# Mutating a nanobody against a flavin reductase

The target was a flavin reductase from Micromonosporaceae: MNALPSPGPAHVPSRPSWACAGCGAPWPCPAARTNLTGQYAERTVDLAVYLCMQLHDATGDLLRHHPDDLPGPAEFHARFVGWVRHRRQR

The starting nanobody, numbered sequentially rather than by an antibody scheme, was: QVQLVQSGGGLVQAGGSLRLSCAASVRDFSDYFLGWYRQAPGKQRELVADISRGGSTYYADSGKGRFTISRDNAKNTVYLQMNRLKPEDTAVYYCHAEILTDVDKHAWGQGTQVTVSS

The predicted pose of the binder on its target:
């Protein structure tokens, strides 16, 4: 893994693979999840909407690459959106 | 848990050929999507080729027609055959494996240098 130093966050998706540009793990990687959670704070619906838009783009990239070999849609959805906490802390 | 060990690579004159190999230490290899990436100094890592669970292949334009990705599920190994190599192909090449729906099941190989002299 040989990412060059750059200003700002490096944990963004690389297309069309959707590997994290900074660490190479599947995006959203643990660092990306931490950063997005902090960035959106209590606005978890807004975060979920953003991640659904990323899922849409990732699905489109996968369809162009391997139209005959798609992953299970529920599990792919879980990768992008399933980690978002919807529960309010009380 | 997923470990990828690369072999092959080296120095070759333009027009030559190399075969890269990448062996995985997993029991569910056939469930993995596999790929080869490369990174030249000062450039971003870029996809070269990938191969699906069922064996369908994709090639980036830079290597299309010259490079062939294949997998041998019995040997838990993915290959990249590179023919008619050009100096522009000089880079560190990395194999990659993932189960798209399980972010914990992914890995990159250690990288192997390919140097193509003019």

All structures were model-generated, and the effects on binding were predicted from them, not measured.

## 1. Ser52 to Tyr

The predicted verdict on Ser52 to Tyr was essentially unchanged binding. In the binder's CDR2, serine had rested against target His66 and Asp69 and hydrogen-bonded to the latter. Tyrosine gave up that bond but reached target Pro71, and the pose shifted. Binder Arg53 gained a salt bridge to target Glu75, while binder Phe33 left target His66 and Asp69 for Pro71. Gains and losses apparently cancelled, and the starting design remained the template.

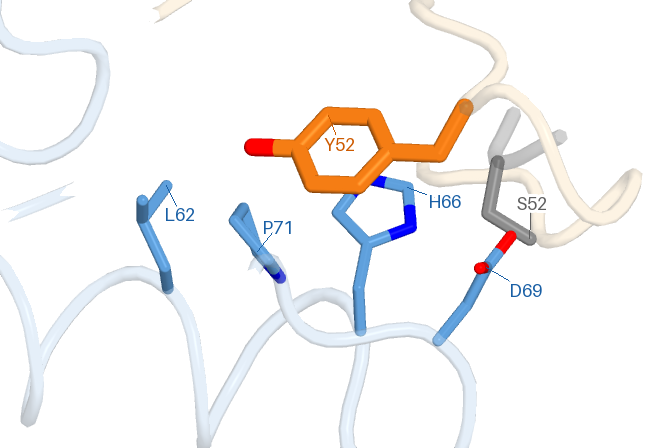
Ser52 to Tyr, with the old side chain gray, the new one orange, and target Leu62, His66, Asp69 and Pro71 blue. Each close-up shows one of several predicted models, with close polar atoms joined by dashes; the description keeps to bonds found in a majority of the models.

## 2. Tyr58 to Ile

The computed effect of Tyr58 to Ile on affinity was strongly detrimental. This CDR2 tyrosine had lain against target His65, and the mutant had no reliable pose. A shorter side chain, branched near the backbone, may have been a poor substitute for the ring.

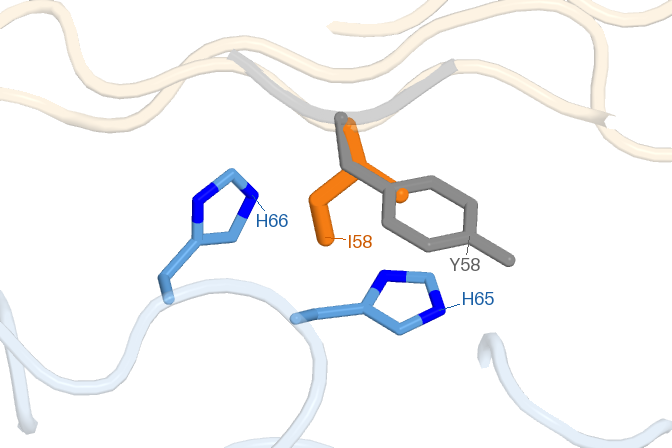
Tyr58 to Ile, laid onto the template's pose, with target His65 and His66.

## 3. Tyr58 to Leu

Tyr58 to Leu left the nanobody a far weaker predicted binder. It could not be placed with confidence either, which suggested that, in this template, hydrophobicity alone did not replace the ring's contact with target His65.

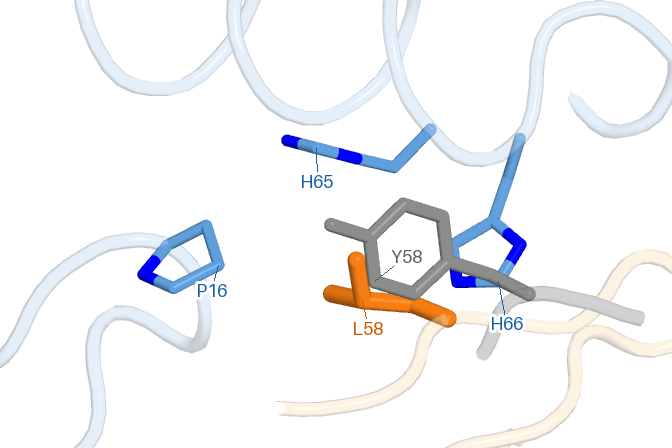
Tyr58 to Leu, with target Pro16, His65 and His66.

## 4. Leu100 to Arg

For Leu100 to Arg, the modelled verdict was little change in binding. The CDR3 arginine preserved leucine's contact with target Leu62 and its backbone hydrogen bond to target Arg79, but traded target Pro71 for a bond to the backbone of target Ser17. Hydrogen bonds to target Asp69 and Glu75 were lost elsewhere, perhaps offsetting the gain. Leucine stayed.

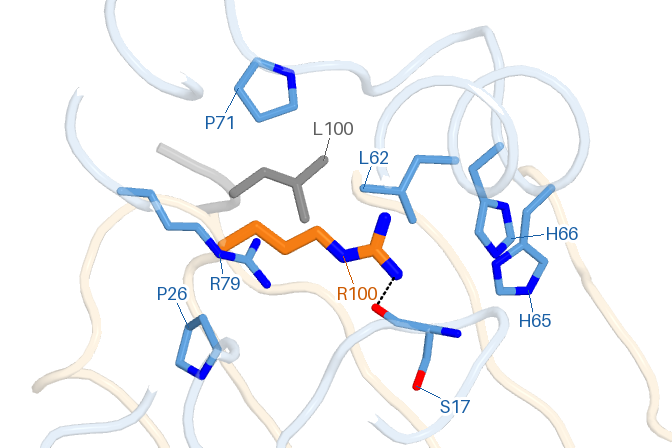
Leu100 to Arg, with target Ser17, Leu62, Pro71 and Arg79.

## 5. Thr57 to Glu

Thr57 to Glu was expected to have almost no effect on affinity. The CDR2 threonine had only grazed target His66, and glutamate found no lasting partner, so little seemed to be at stake. The mutation was not kept.

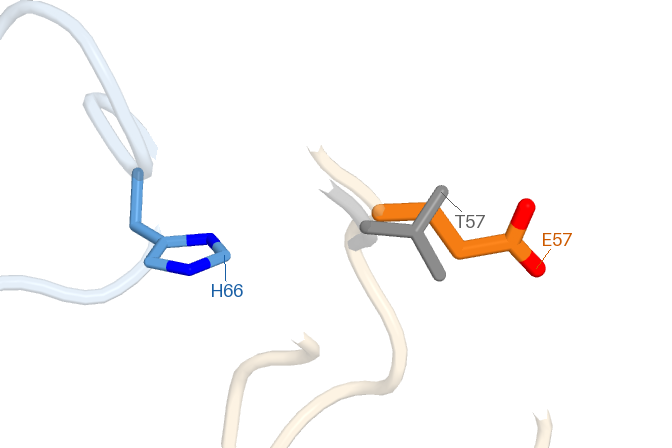
Thr57 to Glu, with target His66.

## 6. Ser52 to Arg

Ser52 to Arg made the nanobody a much weaker binder in the prediction. Serine had fitted against target His66 and Asp69, whereas arginine gave no trustworthy pose. Since tyrosine had been tolerated, bulk alone was an unlikely cause. Arginine's reach or charge may have mattered, particularly with binder Arg53 already paired to that aspartate.

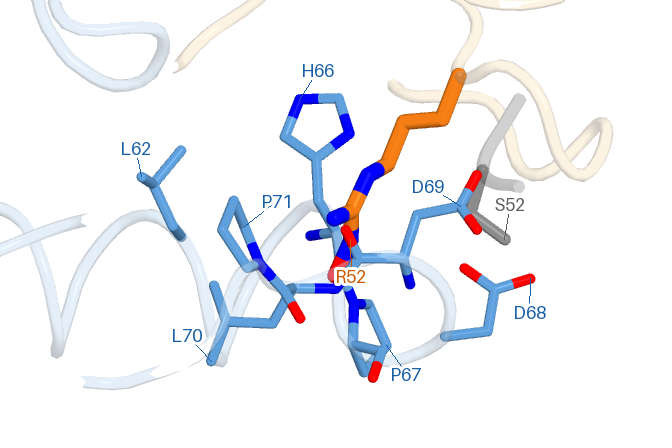
Ser52 to Arg, with target His66, Asp68, Asp69 and Pro71.

## 7. Val103 to Asp

The computed verdict on Val103 to Asp was greatly reduced binding. Valine, in CDR3, had packed against target Pro26 and Arg79, and no convincing complex emerged with aspartate. Despite the nearby arginine, stripping water from a carboxylate beside the proline was probably costly.

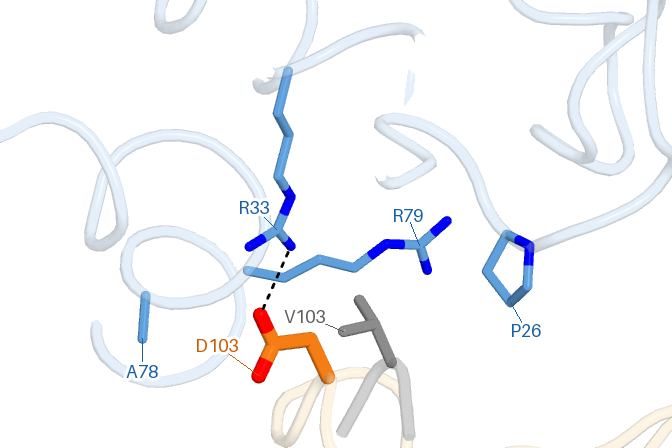
Val103 to Asp, with target Pro26, Arg33, Ala78 and Arg79.

## 8. Ser56 to Thr

The predicted effect of Ser56 to Thr on affinity was severely detrimental. The CDR2 serine had hydrogen-bonded to target His66. Threonine retained a hydroxyl, yet the pose became uncertain, hinting that its extra methyl crowded the site or turned the hydroxyl away.

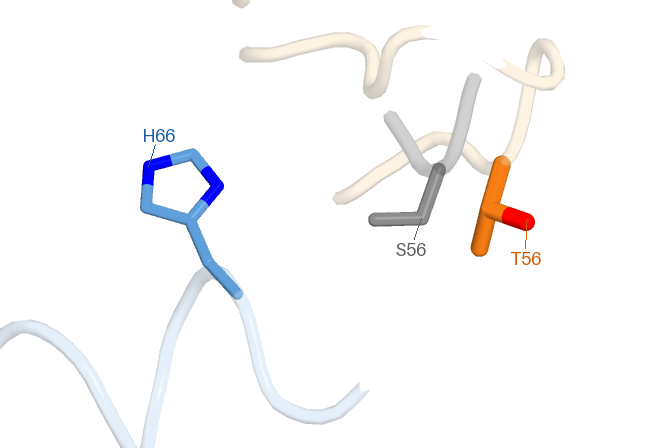
Ser56 to Thr, with target His66.

## 9. Ser56 to Leu

Ser56 to Leu left a binder predicted to be far weaker, with no dependable pose. Leucine's side chain could not supply serine's hydrogen bond to target His66. Together with the threonine mutant, this pointed to a need for both small size and polarity.

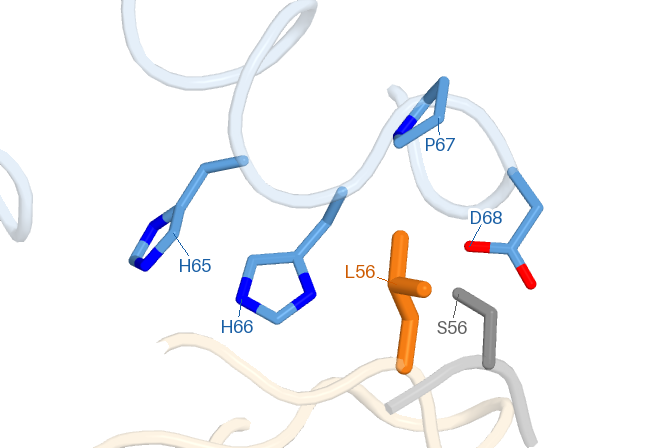
Ser56 to Leu, with target His65, His66, Pro67 and Asp68.

## 10. Ile99 to Val

The modelled verdict on Ile99 to Val was improved binding. Neither residue at this CDR3 position touched the target consistently, although binder Leu47 in the framework gained contact with target Pro16. The contacts offered no direct explanation, and the effect may have come through loop shape. This mutant became the template.

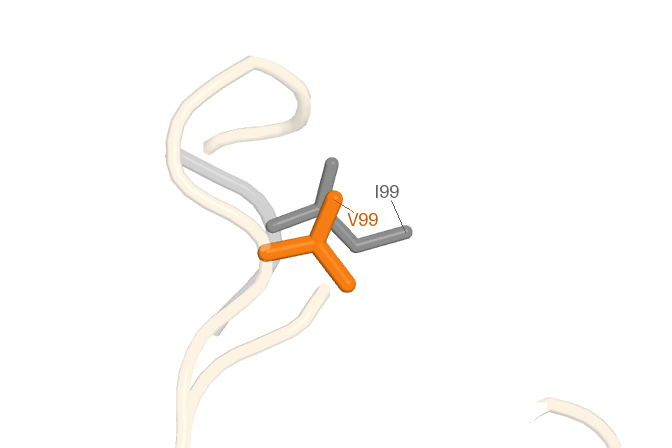
Ile99 to Val, with no target residue near enough to draw.

## 11. Val103 to Trp

For Val103 to Trp, the expected effect on affinity was strongly detrimental. Valine had sat against target Pro26 and Arg79 in the starting design, and the tryptophan mutant could not be positioned reliably. The indole was plausibly too large. With aspartate also disfavored, the site appeared to suit a compact nonpolar residue.

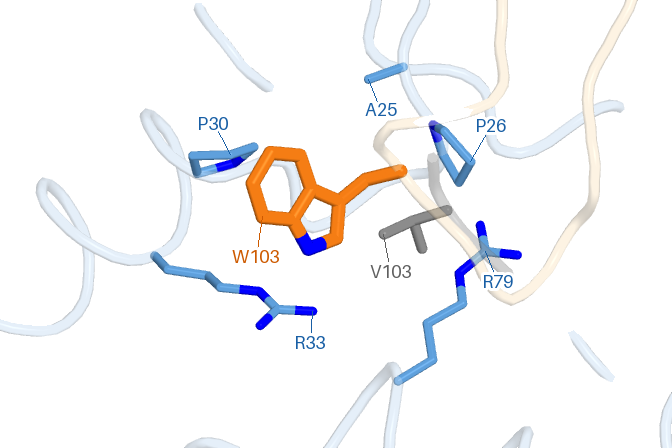
Val103 to Trp, with target Pro26, Pro30, Arg33 and Arg79.

## 12. Asp104 to Glu

Asp104 to Glu left the nanobody about as good a predicted binder as before. The mutation preserved the charge at a CDR3 position where neither residue steadily engaged the target, which probably explained the tolerance. Aspartate stayed.

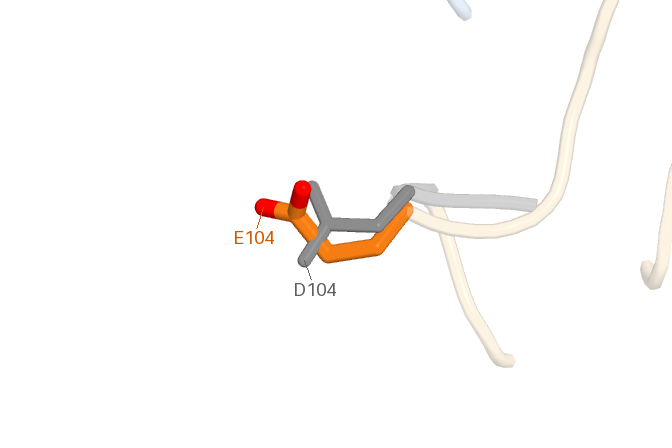
Asp104 to Glu, with no target residue near enough to draw.

## 13. Asp50 to Asn and Tyr58 to Leu

The predicted verdict on Asp50 to Asn together with Tyr58 to Leu was improved binding. In CDR2, Asp50 had hydrogen-bonded to target His65 and His66. Asparagine kept only the His66 bond, while Leu58 took over the packing against His65. Elsewhere, binder Tyr37 gained a hydrogen bond to target Ser17, and binder His96 gained one to the backbone of target Gly24. Binder Thr101 lost its contact with target Pro71 and its bond to target Glu75.

Leu58 alone had fared badly in mutant 3, so Asn50, the inherited Val99 or both seemed to make it acceptable. This mutant could not separate the contributions of its two mutations, and both entered the template.

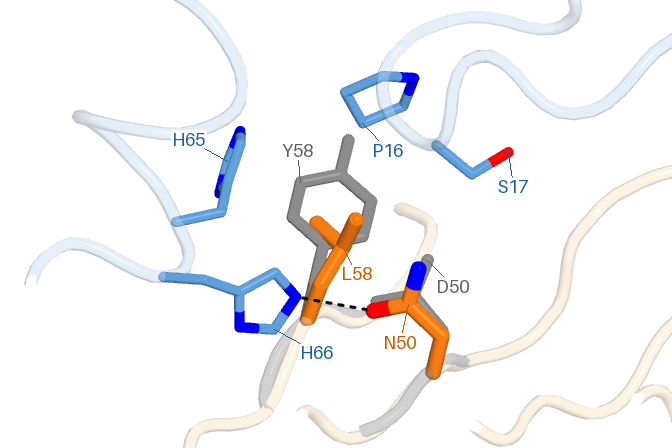
Asp50 to Asn and Tyr58 to Leu, with the old binder laid onto the new pose beside target Pro16, Ser17, His65 and His66.

## 14. Leu58 to Ile

The computed effect of Leu58 to Ile on affinity was sharply detrimental. Leucine had leaned on target His65, but its isomer produced no credible pose. Isoleucine had now fared poorly in two backgrounds, suggesting that branching at the beta carbon was a poor fit here.

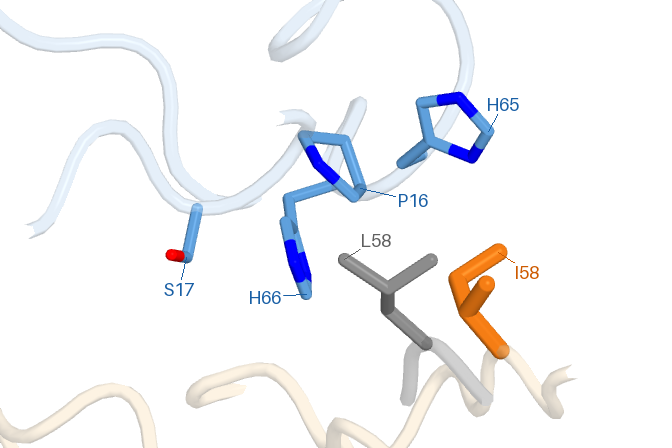
Leu58 to Ile, with target Pro16, Ser17, His65 and His66.

## 15. Leu58 to Asn

Leu58 to Asn yielded a far weaker modelled binder, whose placement was uncertain. Asparagine resembles leucine in outline but ends in a polar amide, so the contact with target His65 probably depended on a nonpolar surface.

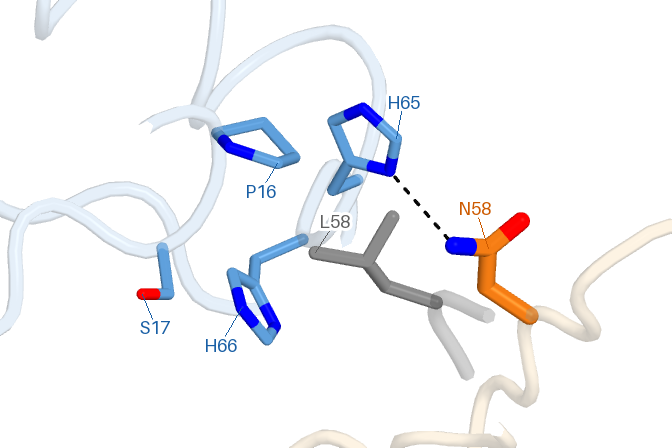
Leu58 to Asn, with target Pro16, Ser17, His65 and His66.

## 16. Leu58 to Tyr

For Leu58 to Tyr, the predicted verdict was improved binding. The restored tyrosine touched target Pro16 as well as His65, plausibly because its ring spanned more surface than leucine. Binder Phe33 reached target Leu62, and hydrogen bonds formed from binder Ser56 to target Asp68 and from binder Trp108 to the backbone of target Gly22. Binder Ser52 lost its bond to target Asp69.

This mutant became the template. It differed from mutant 10 only by Asn50, which indicated that the neutral amide was beneficial in its own right.

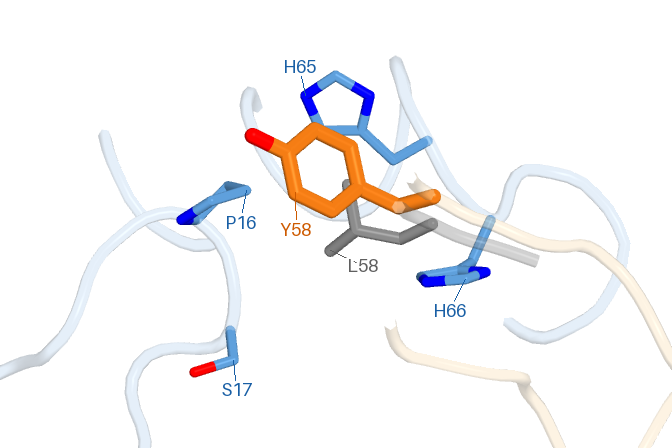
Leu58 to Tyr, with target Pro16, Ser17, His65 and His66.

## 17. Thr57 to Gly and Leu100 to Ile

The expected effect on affinity of Thr57 to Gly with Leu100 to Ile was heavily detrimental. Thr57 had only brushed target His65 and His66, while Leu100 had packed against target Leu62 and bonded through its backbone to target Arg79. The mutant had no reliable pose. Glycine may have loosened CDR2, or isoleucine may have distorted CDR3, but neither could be blamed individually.

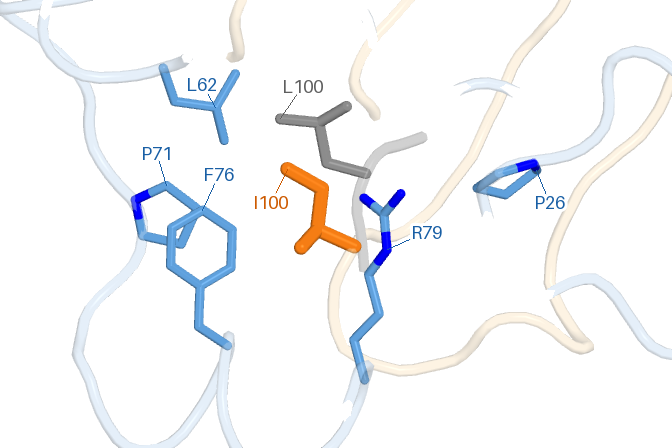
Leu100 to Ile, with target Pro26, Leu62, Pro71, Phe76 and Arg79.

## 18. Glu98 to Met

Glu98 to Met left the nanobody a stronger predicted binder. The CDR3 glutamate had lain against target Pro26, and methionine kept that contact while adding target Ala19. A flexible, uncharged side chain likely suited this nonpolar patch better than a carboxylate. Binder Ser52 regained its bond to target Asp69, and binder Leu100 met target Pro71 again. Meanwhile, binder Val103 and His106 withdrew from target Pro26, and binder Ser56 lost its bond to target Asp68. Methionine was kept.

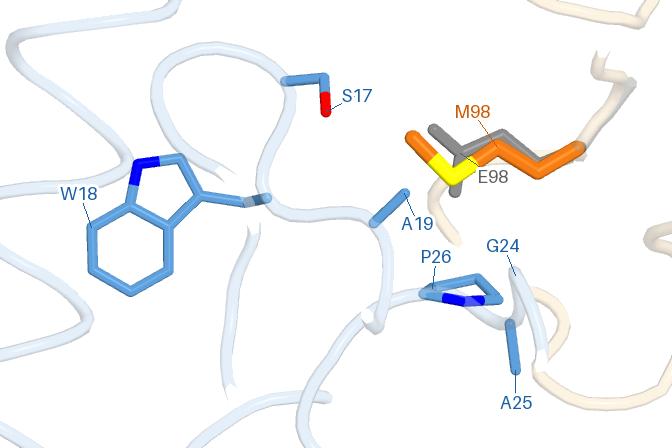
Glu98 to Met, with target Trp18, Ala19, Ala25 and Pro26.

## The final design

Mutant 18 was the best overall and was predicted to bind far better than the starting nanobody, with a confidently modelled interface. It carried Asp50 to Asn, Glu98 to Met and Ile99 to Val.

Its sequence was: QVQLVQSGGGLVQAGGSLRLSCAASVRDFSDYFLGWYRQAPGKQRELVANISRGGSTYYADSGKGRFTISRDNAKNTVYLQMNRLKPEDTAVYYCHAMVLTDVDKHAWGQGTQVTVSS

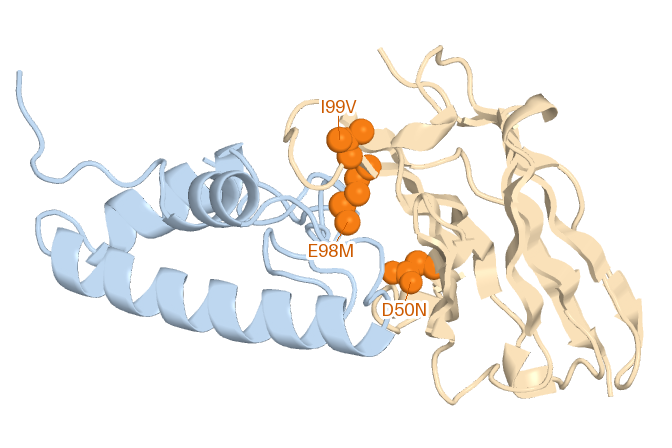
The final complex, with the target pale blue, the binder pale orange and the side chains that differ from the start as orange spheres.

## What this target wants from a binder

Around target His65, His66 and Asp69, the predictions favored a closely fitted, mostly polar CDR2. Binder Asn50 and Ser56 hydrogen-bonded to target His66, while binder Ser52, the Gly54 backbone and an Arg53 salt bridge held target Asp69. Binder position 58 did best with tyrosine across target Pro16 and His65. Leucine served there only in the background containing Asn50 and Val99.

In CDR3, the predictions favored nonpolar side chains of moderate size: methionine at 98 against target Ala19 and Pro26, leucine at 100 against target Leu62 and Pro71 (though arginine was tolerated), and valine at 103, which ended up beside target Pro30. Valine was also preferred to isoleucine at 99 without any steady contact of its own.

They disfavored arginine at binder position 52, threonine or leucine at 56, isoleucine or asparagine at 58, aspartate or tryptophan at 103, and Gly57 combined with Ile100. At contact positions, even an added or relocated methyl group could cause a large loss of predicted binding.